Biochemist: The target is a HigA-family addiction module antidote protein from Hyphomicrobiales, or possibly one domain of it: MRHKIPPTHPGEVLKEDFLGPMDMSANKLASHIGVPTNRITAIIRGERGVTAETALLFARAFGMSSDFWMGLQNSYDIETARDESEARISAVRKLPALNKKKAA

The starting binder is a nanobody: QVKLQQSGGGLVQPGGSLRLSCAASESVRRILSTGWYRQAPGNQRELVATIIMEVLIFYADSVKGRFTISRDNAKNTVYLQMNNLEPGDTAVYYCNLRALGPGFRRVEYWGQGTQVTVSS

Predicted complex (target, then binder):
Amino acid sequence: MRHKIPPTHPGEVLKEDFLGPMDMSANKLASHIGVPTNRITAIIRGERGVTAETALLFARAFGMSSDFWMGLQNSYDIETARDESEARISAVRKLPALNKKKAA
Amino acid sequence: QVKLQQSGGGLVQPGGSLRLSCAASESVRRILSTGWYRQAPGNQRELVATIIMEVLIFYADSVKGRFTISRDNAKNTVYLQMNNLEPGDTAVYYCNLRALGPGFRRVEYWGQGTQVTVSS
């Protein structure tokens, strides 16, 4: 089932729900966690996903679980794939159950 | 549909106190943040205070030490305690709630706004 609203990229959450309220630039975050600024800006623009390493760095910086960031990325990837490959996915049938009669 | 209902506000003298309330019409799962913004005439809406992921509390520099944000999860309500009010705090105050809805899709809700006027 396709959604009318596109999946939310983790970069949108980073920008709108963390950096914006904190009045923090991408450059400042990147410098703080020791990565090139373009890694952060690419994530914000939705051009780069959040990798496990990046999730751990964000978790340390913001004082929260890396599972939050990996969960966002996982949901984005699943929903994007669902939207892009609906027909192919729907064509896959459930594996048939295998029933074996007991020999008398 | 989640609705945010604000209460509190009004006219107060400098040095006075007010407490703003913002109640959500139902419990909201996966809250990203809840907080308060304000907008004075001729200005852009600005963040006042926010609770991010129930872990990070951020205050605008202009209100630090005077305002306190808090949340009562049982009542689905966020509060802003405003002490030692100054004329520069005069604005319409809006509560905001951001969450991940179905499919982890970002949703945002705003309250209707509450006027706070600080005047001698």

Numbering is sequential along each chain, without an antibody scheme. What does the site look like?

Structural biologist: The structures and binding effects here are all computed predictions, not experimental findings. The site is mostly helical. Target Phe18, Pro21, Met22, Phe62, Met64 and Phe68 form a hydrophobic surface that meets the binder's CDR2. Target Glu12, Glu16 and Asp17 make an acidic patch, met by Arg98 and Arg106 of CDR3 and Leu32 of CDR1. CDR3 also reaches target Leu72, Ser75, Glu79 and the loop from Ile5 to Thr8.

Biochemist: The starting design is our running best. What does Leu56→Ile in CDR2 do?

Structural biologist: It is predicted to be tolerated, with a similar rank, so the running best stays. Leu56 rests against target Phe62, while isoleucine only grazes Phe62 and Phe18. The exact shape of leucine seems unnecessary here.

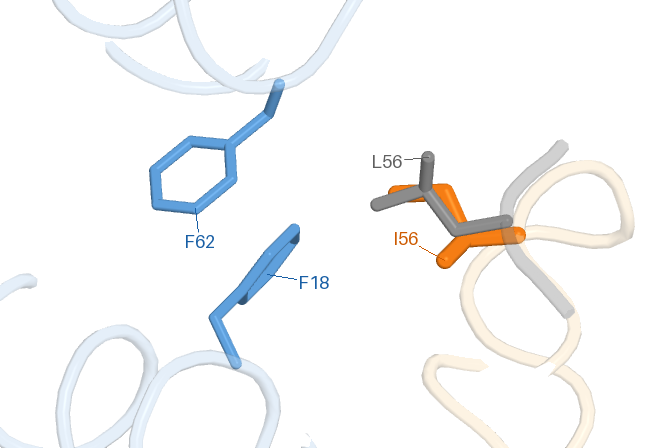
Leu56→Ile near target Phe18 and Phe62, with the old side chain gray, the new one orange and target residues blue. Here and below, any dashes link polar atoms that lie close in one sampled model; only those that persist from model to model count as bonds in the text.

Biochemist: And Leu100→Thr in CDR3?

Structural biologist: That mutant ranks lower and is dropped. Leu100 lies against target Leu72, which threonine hardly reaches. A shorter, more polar side chain probably covers this hydrophobic spot less well.

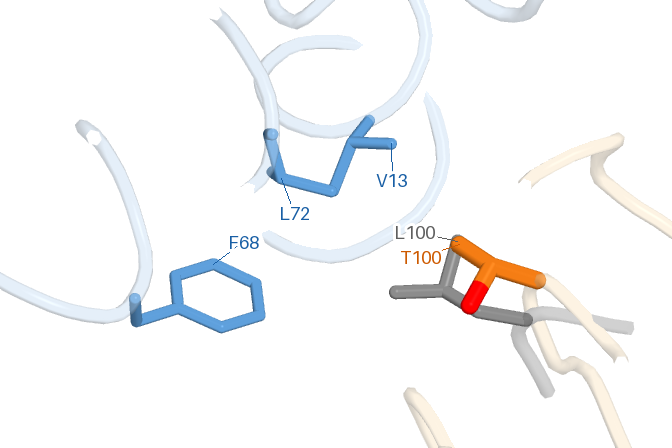
Leu100→Thr with target Val13, Phe68 and Leu72.

Biochemist: What about Val55→Ile, Leu56→Ile and Phe104→Leu together?

Structural biologist: The predicted effect is positive, and this becomes the running best. In CDR3, Leu104 keeps phenylalanine's contact with target Ser75 and adds Leu72. In CDR2, Ile55 brushes target Gly63 and Met64, where valine had no steady contact, and Ile56 has only a light hold on Phe62. Binder Gly103 gains a backbone hydrogen bond to target Ser75, while binder Arg105 stops leaning on Ile5. Leucine may fit the helix surface better than a rigid ring, but no single substitution can take the credit.

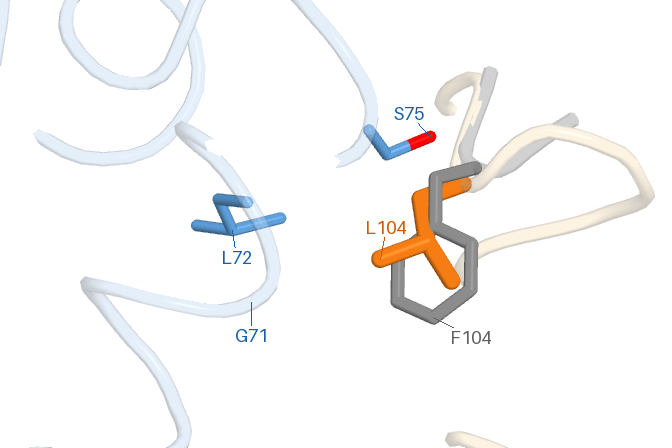
Phe104→Leu with target Gly71, Leu72 and Ser75.

Biochemist: On that background, how does Arg105→Gln in CDR3 fare?

Structural biologist: It is disfavored by the calculation, so arginine stays. Arg105 contacts target Pro7 and forms a salt bridge with Glu79. Neutral glutamine gives up both and settles against Ile5, and binder Leu104 loses target Leu72. The missing charge pair may contribute, though the altered packing could matter as much.

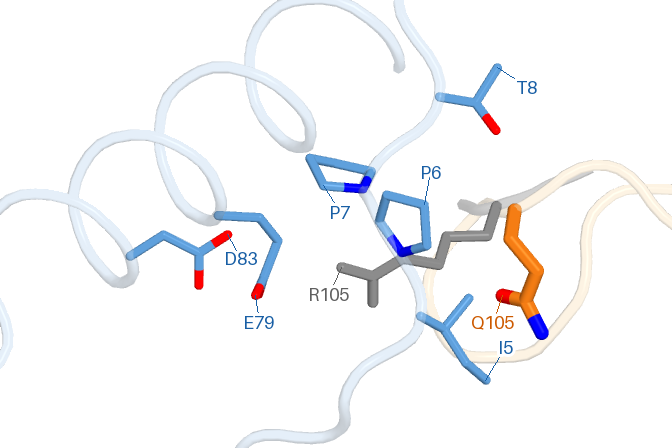
Arg105→Gln with target Ile5, Pro7 and Glu79.

Biochemist: Suppose we combine Met53→Leu, Leu100→Val and Arg106→His.

Structural biologist: The mutant ranks far lower and is set aside. In the running best, Met53 of CDR2 sits among target Phe18, Met64 and Phe68, Leu100 meets Leu72, and Arg106 forms salt bridges with Glu12 and Asp17. The mutant cannot be placed reliably on the target, so there are no new contacts to interpret. Replacing arginine with a shorter, mostly neutral histidine is a plausible cost, but the substitutions cannot be separated.

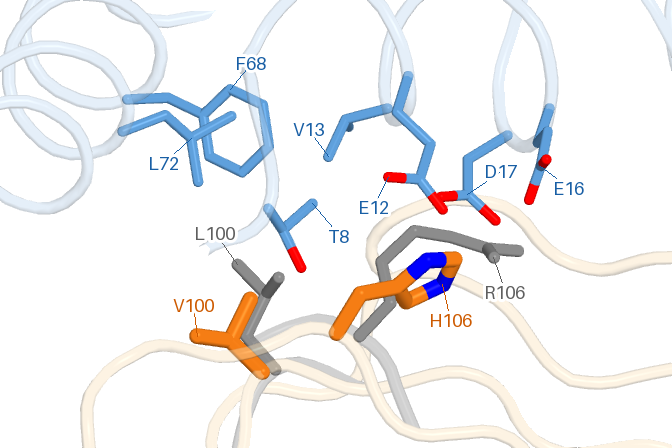
Arg106→His and Leu100→Val with target Glu12, Glu16, Asp17, Phe68 and Leu72.

Biochemist: What happens with Leu32→Ile in CDR1?

Structural biologist: This mutant is predicted to bind more tightly and becomes the running best. Leucine touches target Asp17 and Phe68, whereas isoleucine keeps only Asp17, so the contacts don't explain the gain. Branching nearer the backbone might suit the loop's shape, but that is conjecture.

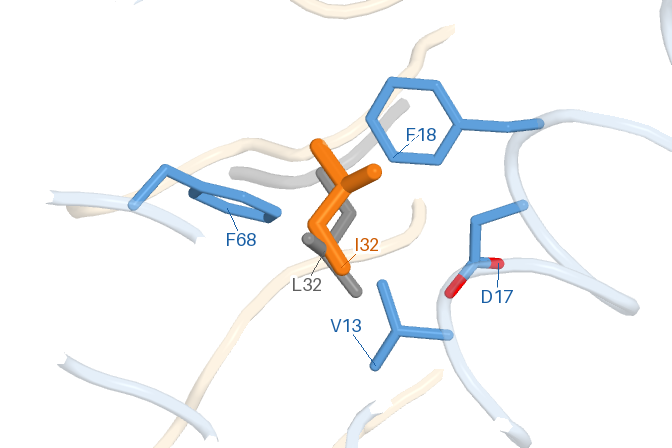
Leu32→Ile with target Val13, Asp17, Phe18 and Phe68.

Biochemist: How about Arg106→Lys in CDR3?

Structural biologist: The predicted effect is strongly negative, and arginine is retained. Arg106 lies along target Thr8, Glu12, Glu16 and Asp17, with a salt bridge to Asp17 and a backbone hydrogen bond to Thr8. Lysine keeps that bond and pairs with Glu12, Glu16 and Asp17, yet fits closely only against Asp17. Positive charge alone appears insufficient, and arginine's broad, flat guanidinium group may supply the fit.

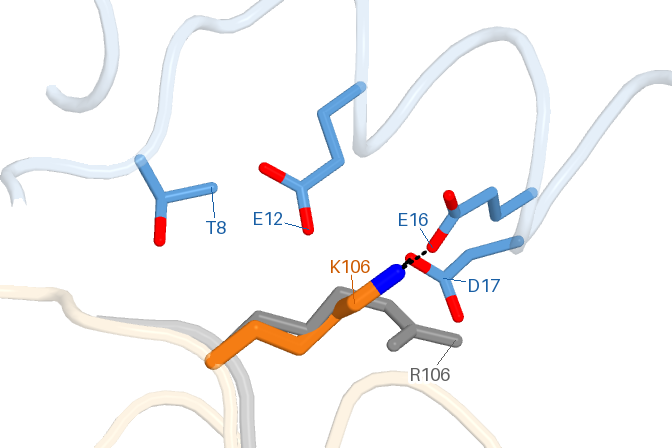
Arg106→Lys with target Thr8, Glu12, Glu16 and Asp17.

Biochemist: And Ile32→Val?

Structural biologist: It is predicted to be very damaging, so isoleucine stays. Both side chains touch target Asp17, and the only contact lost is between binder Ile55 and target Met64. That hardly explains so large a drop, though valine, a carbon smaller, may fill the space less well.

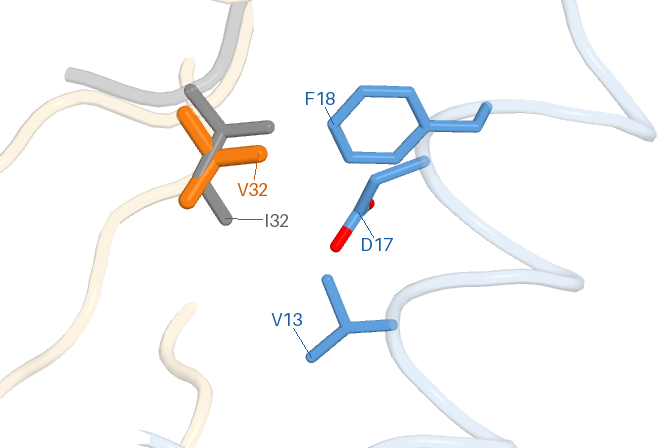
Ile32→Val with target Val13, Asp17 and Phe18.

Biochemist: What comes of Ile55→Thr, Leu104→Tyr and Arg105→Glu?

Structural biologist: The predicted effect is about neutral, leaving the running best unchanged. Thr55 trades target Met64 for contact with Gly63 and a hydrogen bond to the Phe62 backbone. Tyr104 keeps leucine's contacts and adds a backbone hydrogen bond to target Thr8. Glu105 loses arginine's bonds to target Ile5 and Glu79 and merely skims Thr8. Binder Arg106 also shifts, losing its hydrogen bond to Thr8 but gaining a salt bridge with Glu12. Gains may offset losses, and a positive charge at binder position 105 seems dispensable in this combination.

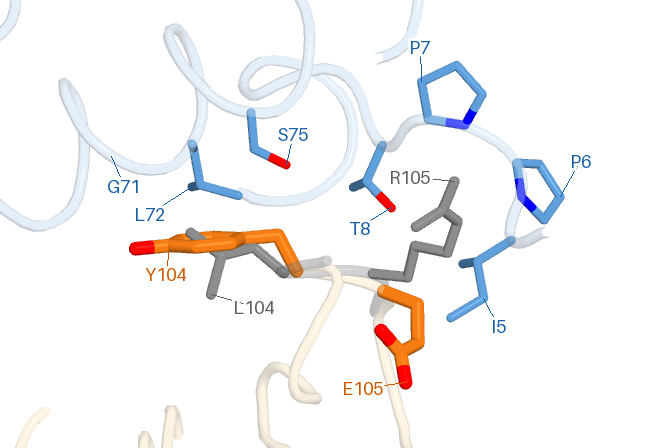
Leu104→Tyr and Arg105→Glu with target Ile5, Thr8, Gly71, Leu72 and Ser75.

Biochemist: What does Arg106→Ser do?

Structural biologist: The mutant is predicted to bind much more weakly and is dropped. Serine hydrogen-bonds to target Thr8 and Glu12, but lacks arginine's salt bridge to Asp17 and its packing along the acidic patch. Binder Ser33 and Arg98 pick up polar contacts there, while binder Met53 and Ile55 lose hydrophobic ones. As with lysine, new polar contacts apparently cannot replace arginine's fit.

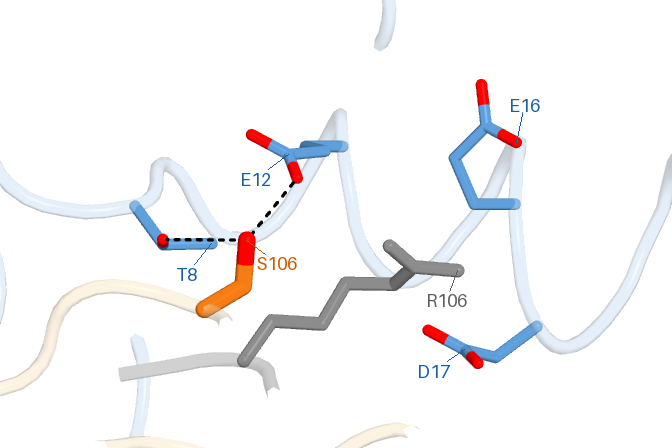
Arg106→Ser with target Thr8, Glu12, Glu16 and Asp17.

Biochemist: Over in CDR2, what about Phe58→Asp?

Structural biologist: The calculation strongly disfavors it, so it isn't kept. Phe58 covers target Pro21 and Met22, which aspartate scarcely touches, and binder Ile55 loses target Met64. A carboxylate probably pays for shedding water beside this nonpolar surface and gets little in return.

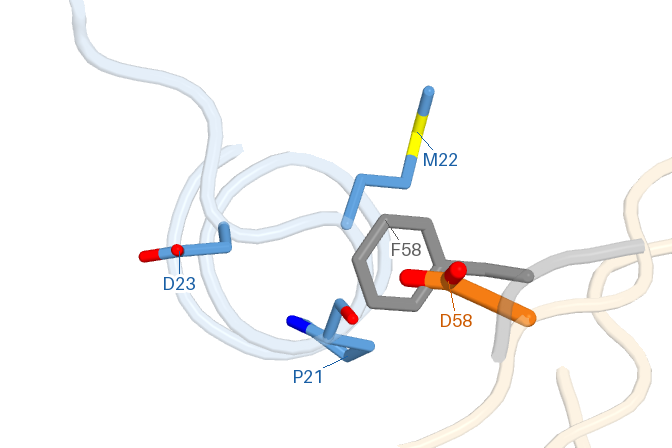
Phe58→Asp with target Pro21, Met22 and Asp23.

Biochemist: And Leu104→Tyr by itself?

Structural biologist: It ranks about level with the running best, which keeps leucine. Either side chain lies against target Gly71, Leu72 and Ser75. There seems to be room for a ring after all, though no evident reward for one.

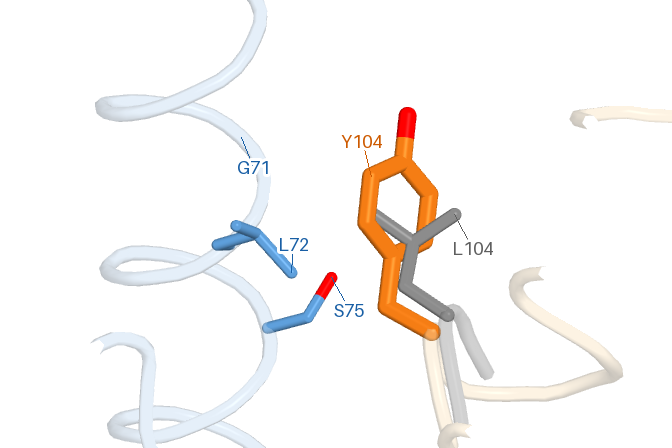
Leu104→Tyr with target Gly71, Leu72 and Ser75.

Biochemist: Next door, how does Gly103→Leu fare?

Structural biologist: The substitution is predicted to be tolerated without benefit, so glycine stays. The backbone hydrogen bond to target Ser75 survives, leucine reaches Glu79, and binder Arg105 gains contact with target Pro6. A bond made through the backbone needs no particular side chain, which may explain the tolerance.

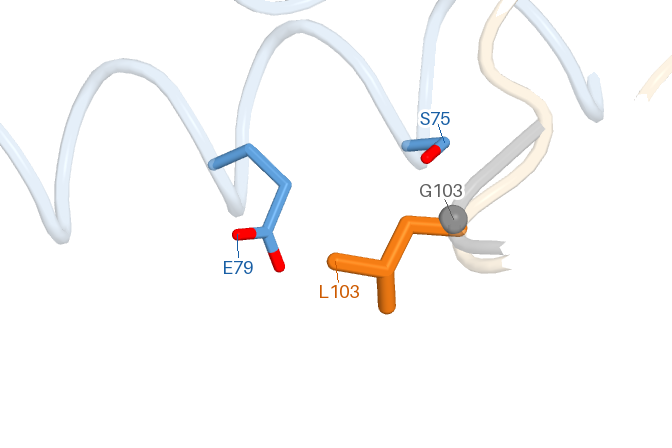
Gly103→Leu with target Ser75 and Glu79.

Biochemist: What about Phe58→Val?

Structural biologist: It is predicted to be advantageous, and Val58 joins the running best. Valine keeps phenylalanine's contact with target Met22 and gives up Pro21, so the contacts alone don't account for the improvement. Taken with aspartate, it suggests that this position suits a nonpolar side chain but has no need of a large ring.

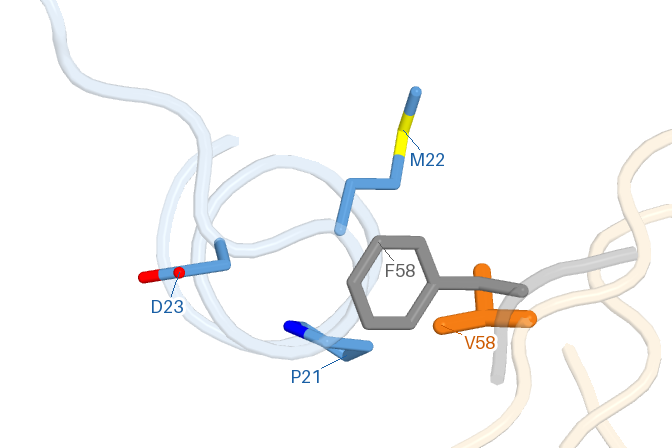
Phe58→Val with target Pro21, Met22 and Asp23.

Biochemist: Suppose we now combine Ile55→Thr, Gly103→Asn and Arg105→Tyr.

Structural biologist: The rank hardly moves, and the running best stands. Thr55 leaves target Met64 and only brushes Phe62 and Gly63, while Asn103 preserves the backbone bond to Ser75. Tyr105 loses arginine's salt bridge and hydrogen bond but lies against target Ile5, Pro6, Pro7 and Glu79. Binder Ile32 also gains target Phe18 and Phe68. Aromatic rings often sit well against proline, so packing may compensate for the lost polar bonds.

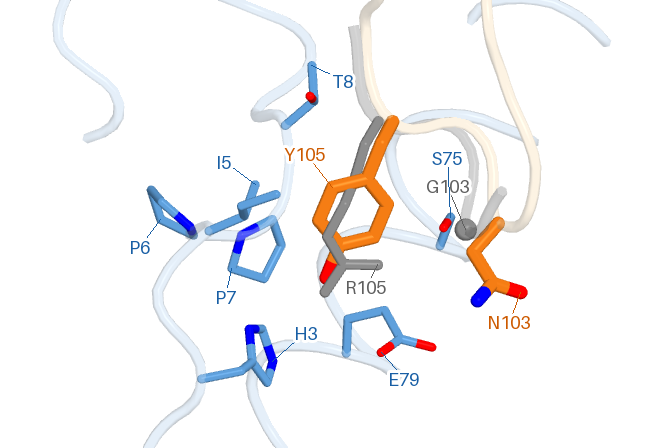
Arg105→Tyr and Gly103→Asn with target Ile5, Pro6, Pro7, Ser75 and Glu79.

Biochemist: And Gly103→Asn alone?

Structural biologist: The calculation neither favors nor disfavors it, so it isn't carried forward. Like leucine, asparagine keeps the backbone bond to target Ser75 and adds contact with Glu79. Binder Arg105 gains a hydrogen bond to the target's Pro6 backbone, while binder Ile55 loses Met64. Again, a side chain here seems to add little.

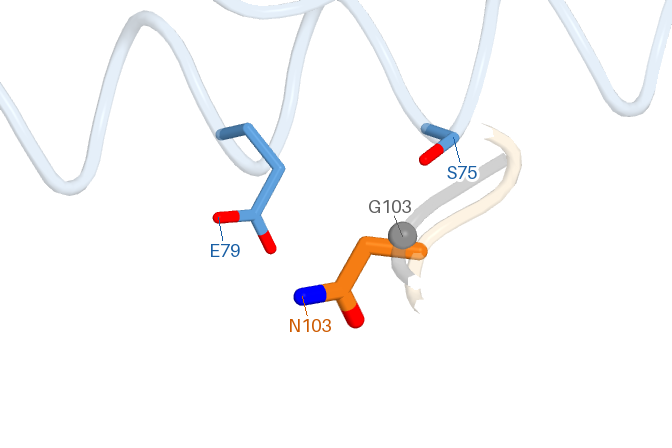
Gly103→Asn with target Ser75 and Glu79.

Biochemist: What happens with Ile32→Asp?

Structural biologist: Binding is predicted to be far weaker, and isoleucine remains. Aspartate still lies against target Asp17, which now puts like charges close together. Binder Leu100 loses target Phe68 and Leu72, and binder Ile56 trades Met22 for Met64, although CDR3 gains contacts with target Thr8. Repulsion is a likely contributor, but uncharged valine also ranks far lower, so size and shape probably matter too.

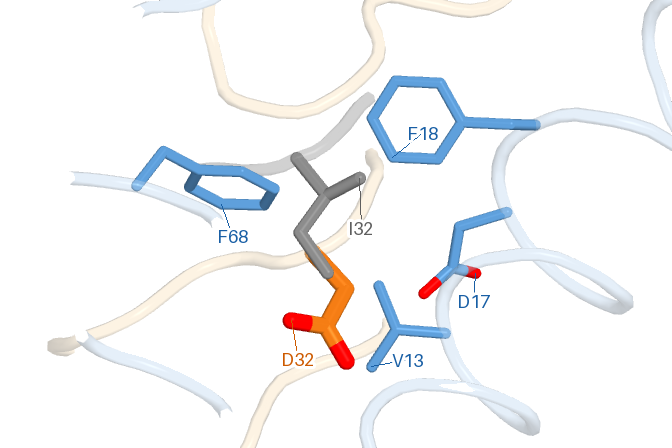
Ile32→Asp with target Val13, Asp17, Phe18 and Phe68.

Biochemist: How about Ile52→Phe, Ile55→Trp and Ile56→Tyr, all in CDR2?

Structural biologist: Together they have a strongly negative predicted effect and are discarded. Phe52 keeps target Phe18 and Met22 and adds Asp17 and Pro21. Trp55 loses Met64 and only grazes Phe62, while Tyr56 holds Met22 but loses Phe62. The rings may be too bulky collectively for this surface, though none can be blamed individually.

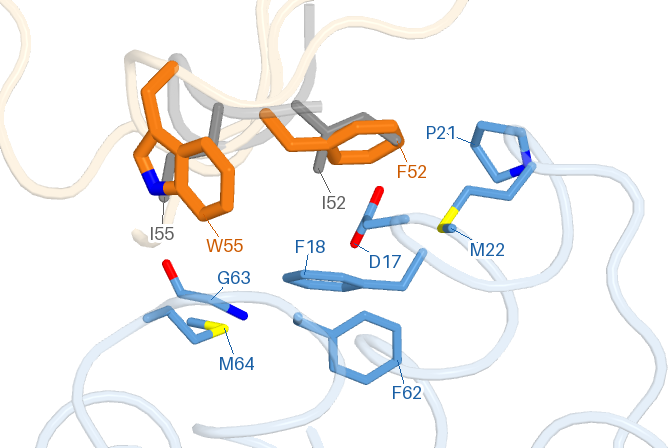
Ile52→Phe and Ile55→Trp with target Asp17, Phe18, Pro21, Met22, Phe62 and Met64.

Biochemist: And Glu54→Asp in the same loop?

Structural biologist: It ranks about the same, so glutamate stays. Neither residue makes a lasting contact with the target, which fits the lack of effect from shortening the side chain while keeping its charge.

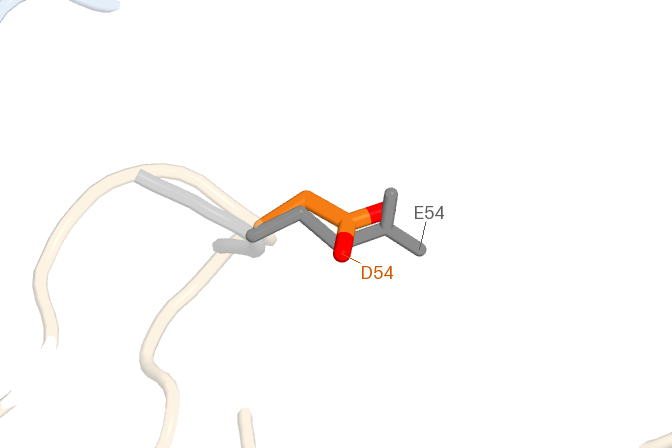
Glu54→Asp, with no target residue near enough to be drawn.

Biochemist: Which design is best overall?

Structural biologist: The one carrying Leu32→Ile, Val55→Ile, Leu56→Ile, Phe58→Val and Phe104→Leu. It ranks far higher than the start, and its interface is predicted with confidence. Its sequence is: QVKLQQSGGGLVQPGGSLRLSCAASESVRRIISTGWYRQAPGNQRELVATIIMEIIIVYADSVKGRFTISRDNAKNTVYLQMNNLEPGDTAVYYCNLRALGPGLRRVEYWGQGTQVTVSS

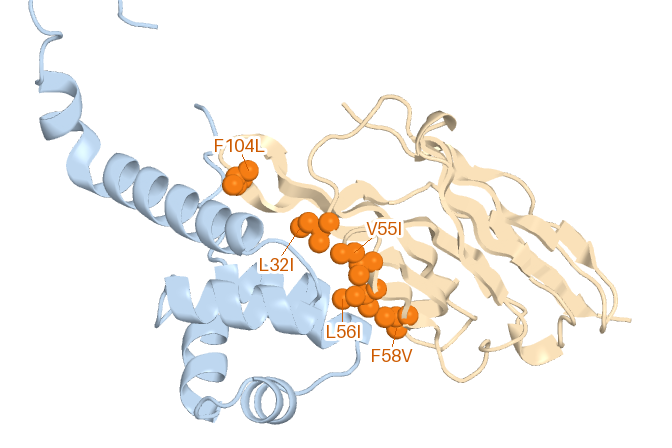
The final complex, with the target pale blue, the binder pale orange and side chains that differ from the start as orange spheres.

Biochemist: So what does this target want from a binder?

Structural biologist: At the target's acidic patch, the predictions favor arginine at binder position 106 and isoleucine at 32. Binder Arg98 also pairs with target Asp17, though no mutant tests it. Across the hydrophobic surface, they favor a nonpolar CDR2 of moderate bulk, with Ile52, Met53, Ile55, Ile56 and Val58, of which only Val58 shows a benefit on its own. In CDR3, they favor leucine at 100 and accept leucine or tyrosine at 104, against target Leu72. Binder Arg105 is preferred to glutamine, although glutamate and tyrosine are tolerated in combinations, and positions 54 and 103 accept the substitutions tried.

The predictions argue against lysine or serine at 106, valine or aspartate at 32, aspartate at 58, threonine at 100, and several new aromatic rings at once in CDR2. Throughout, they appear to favor a side chain's fit over the mere addition of contacts.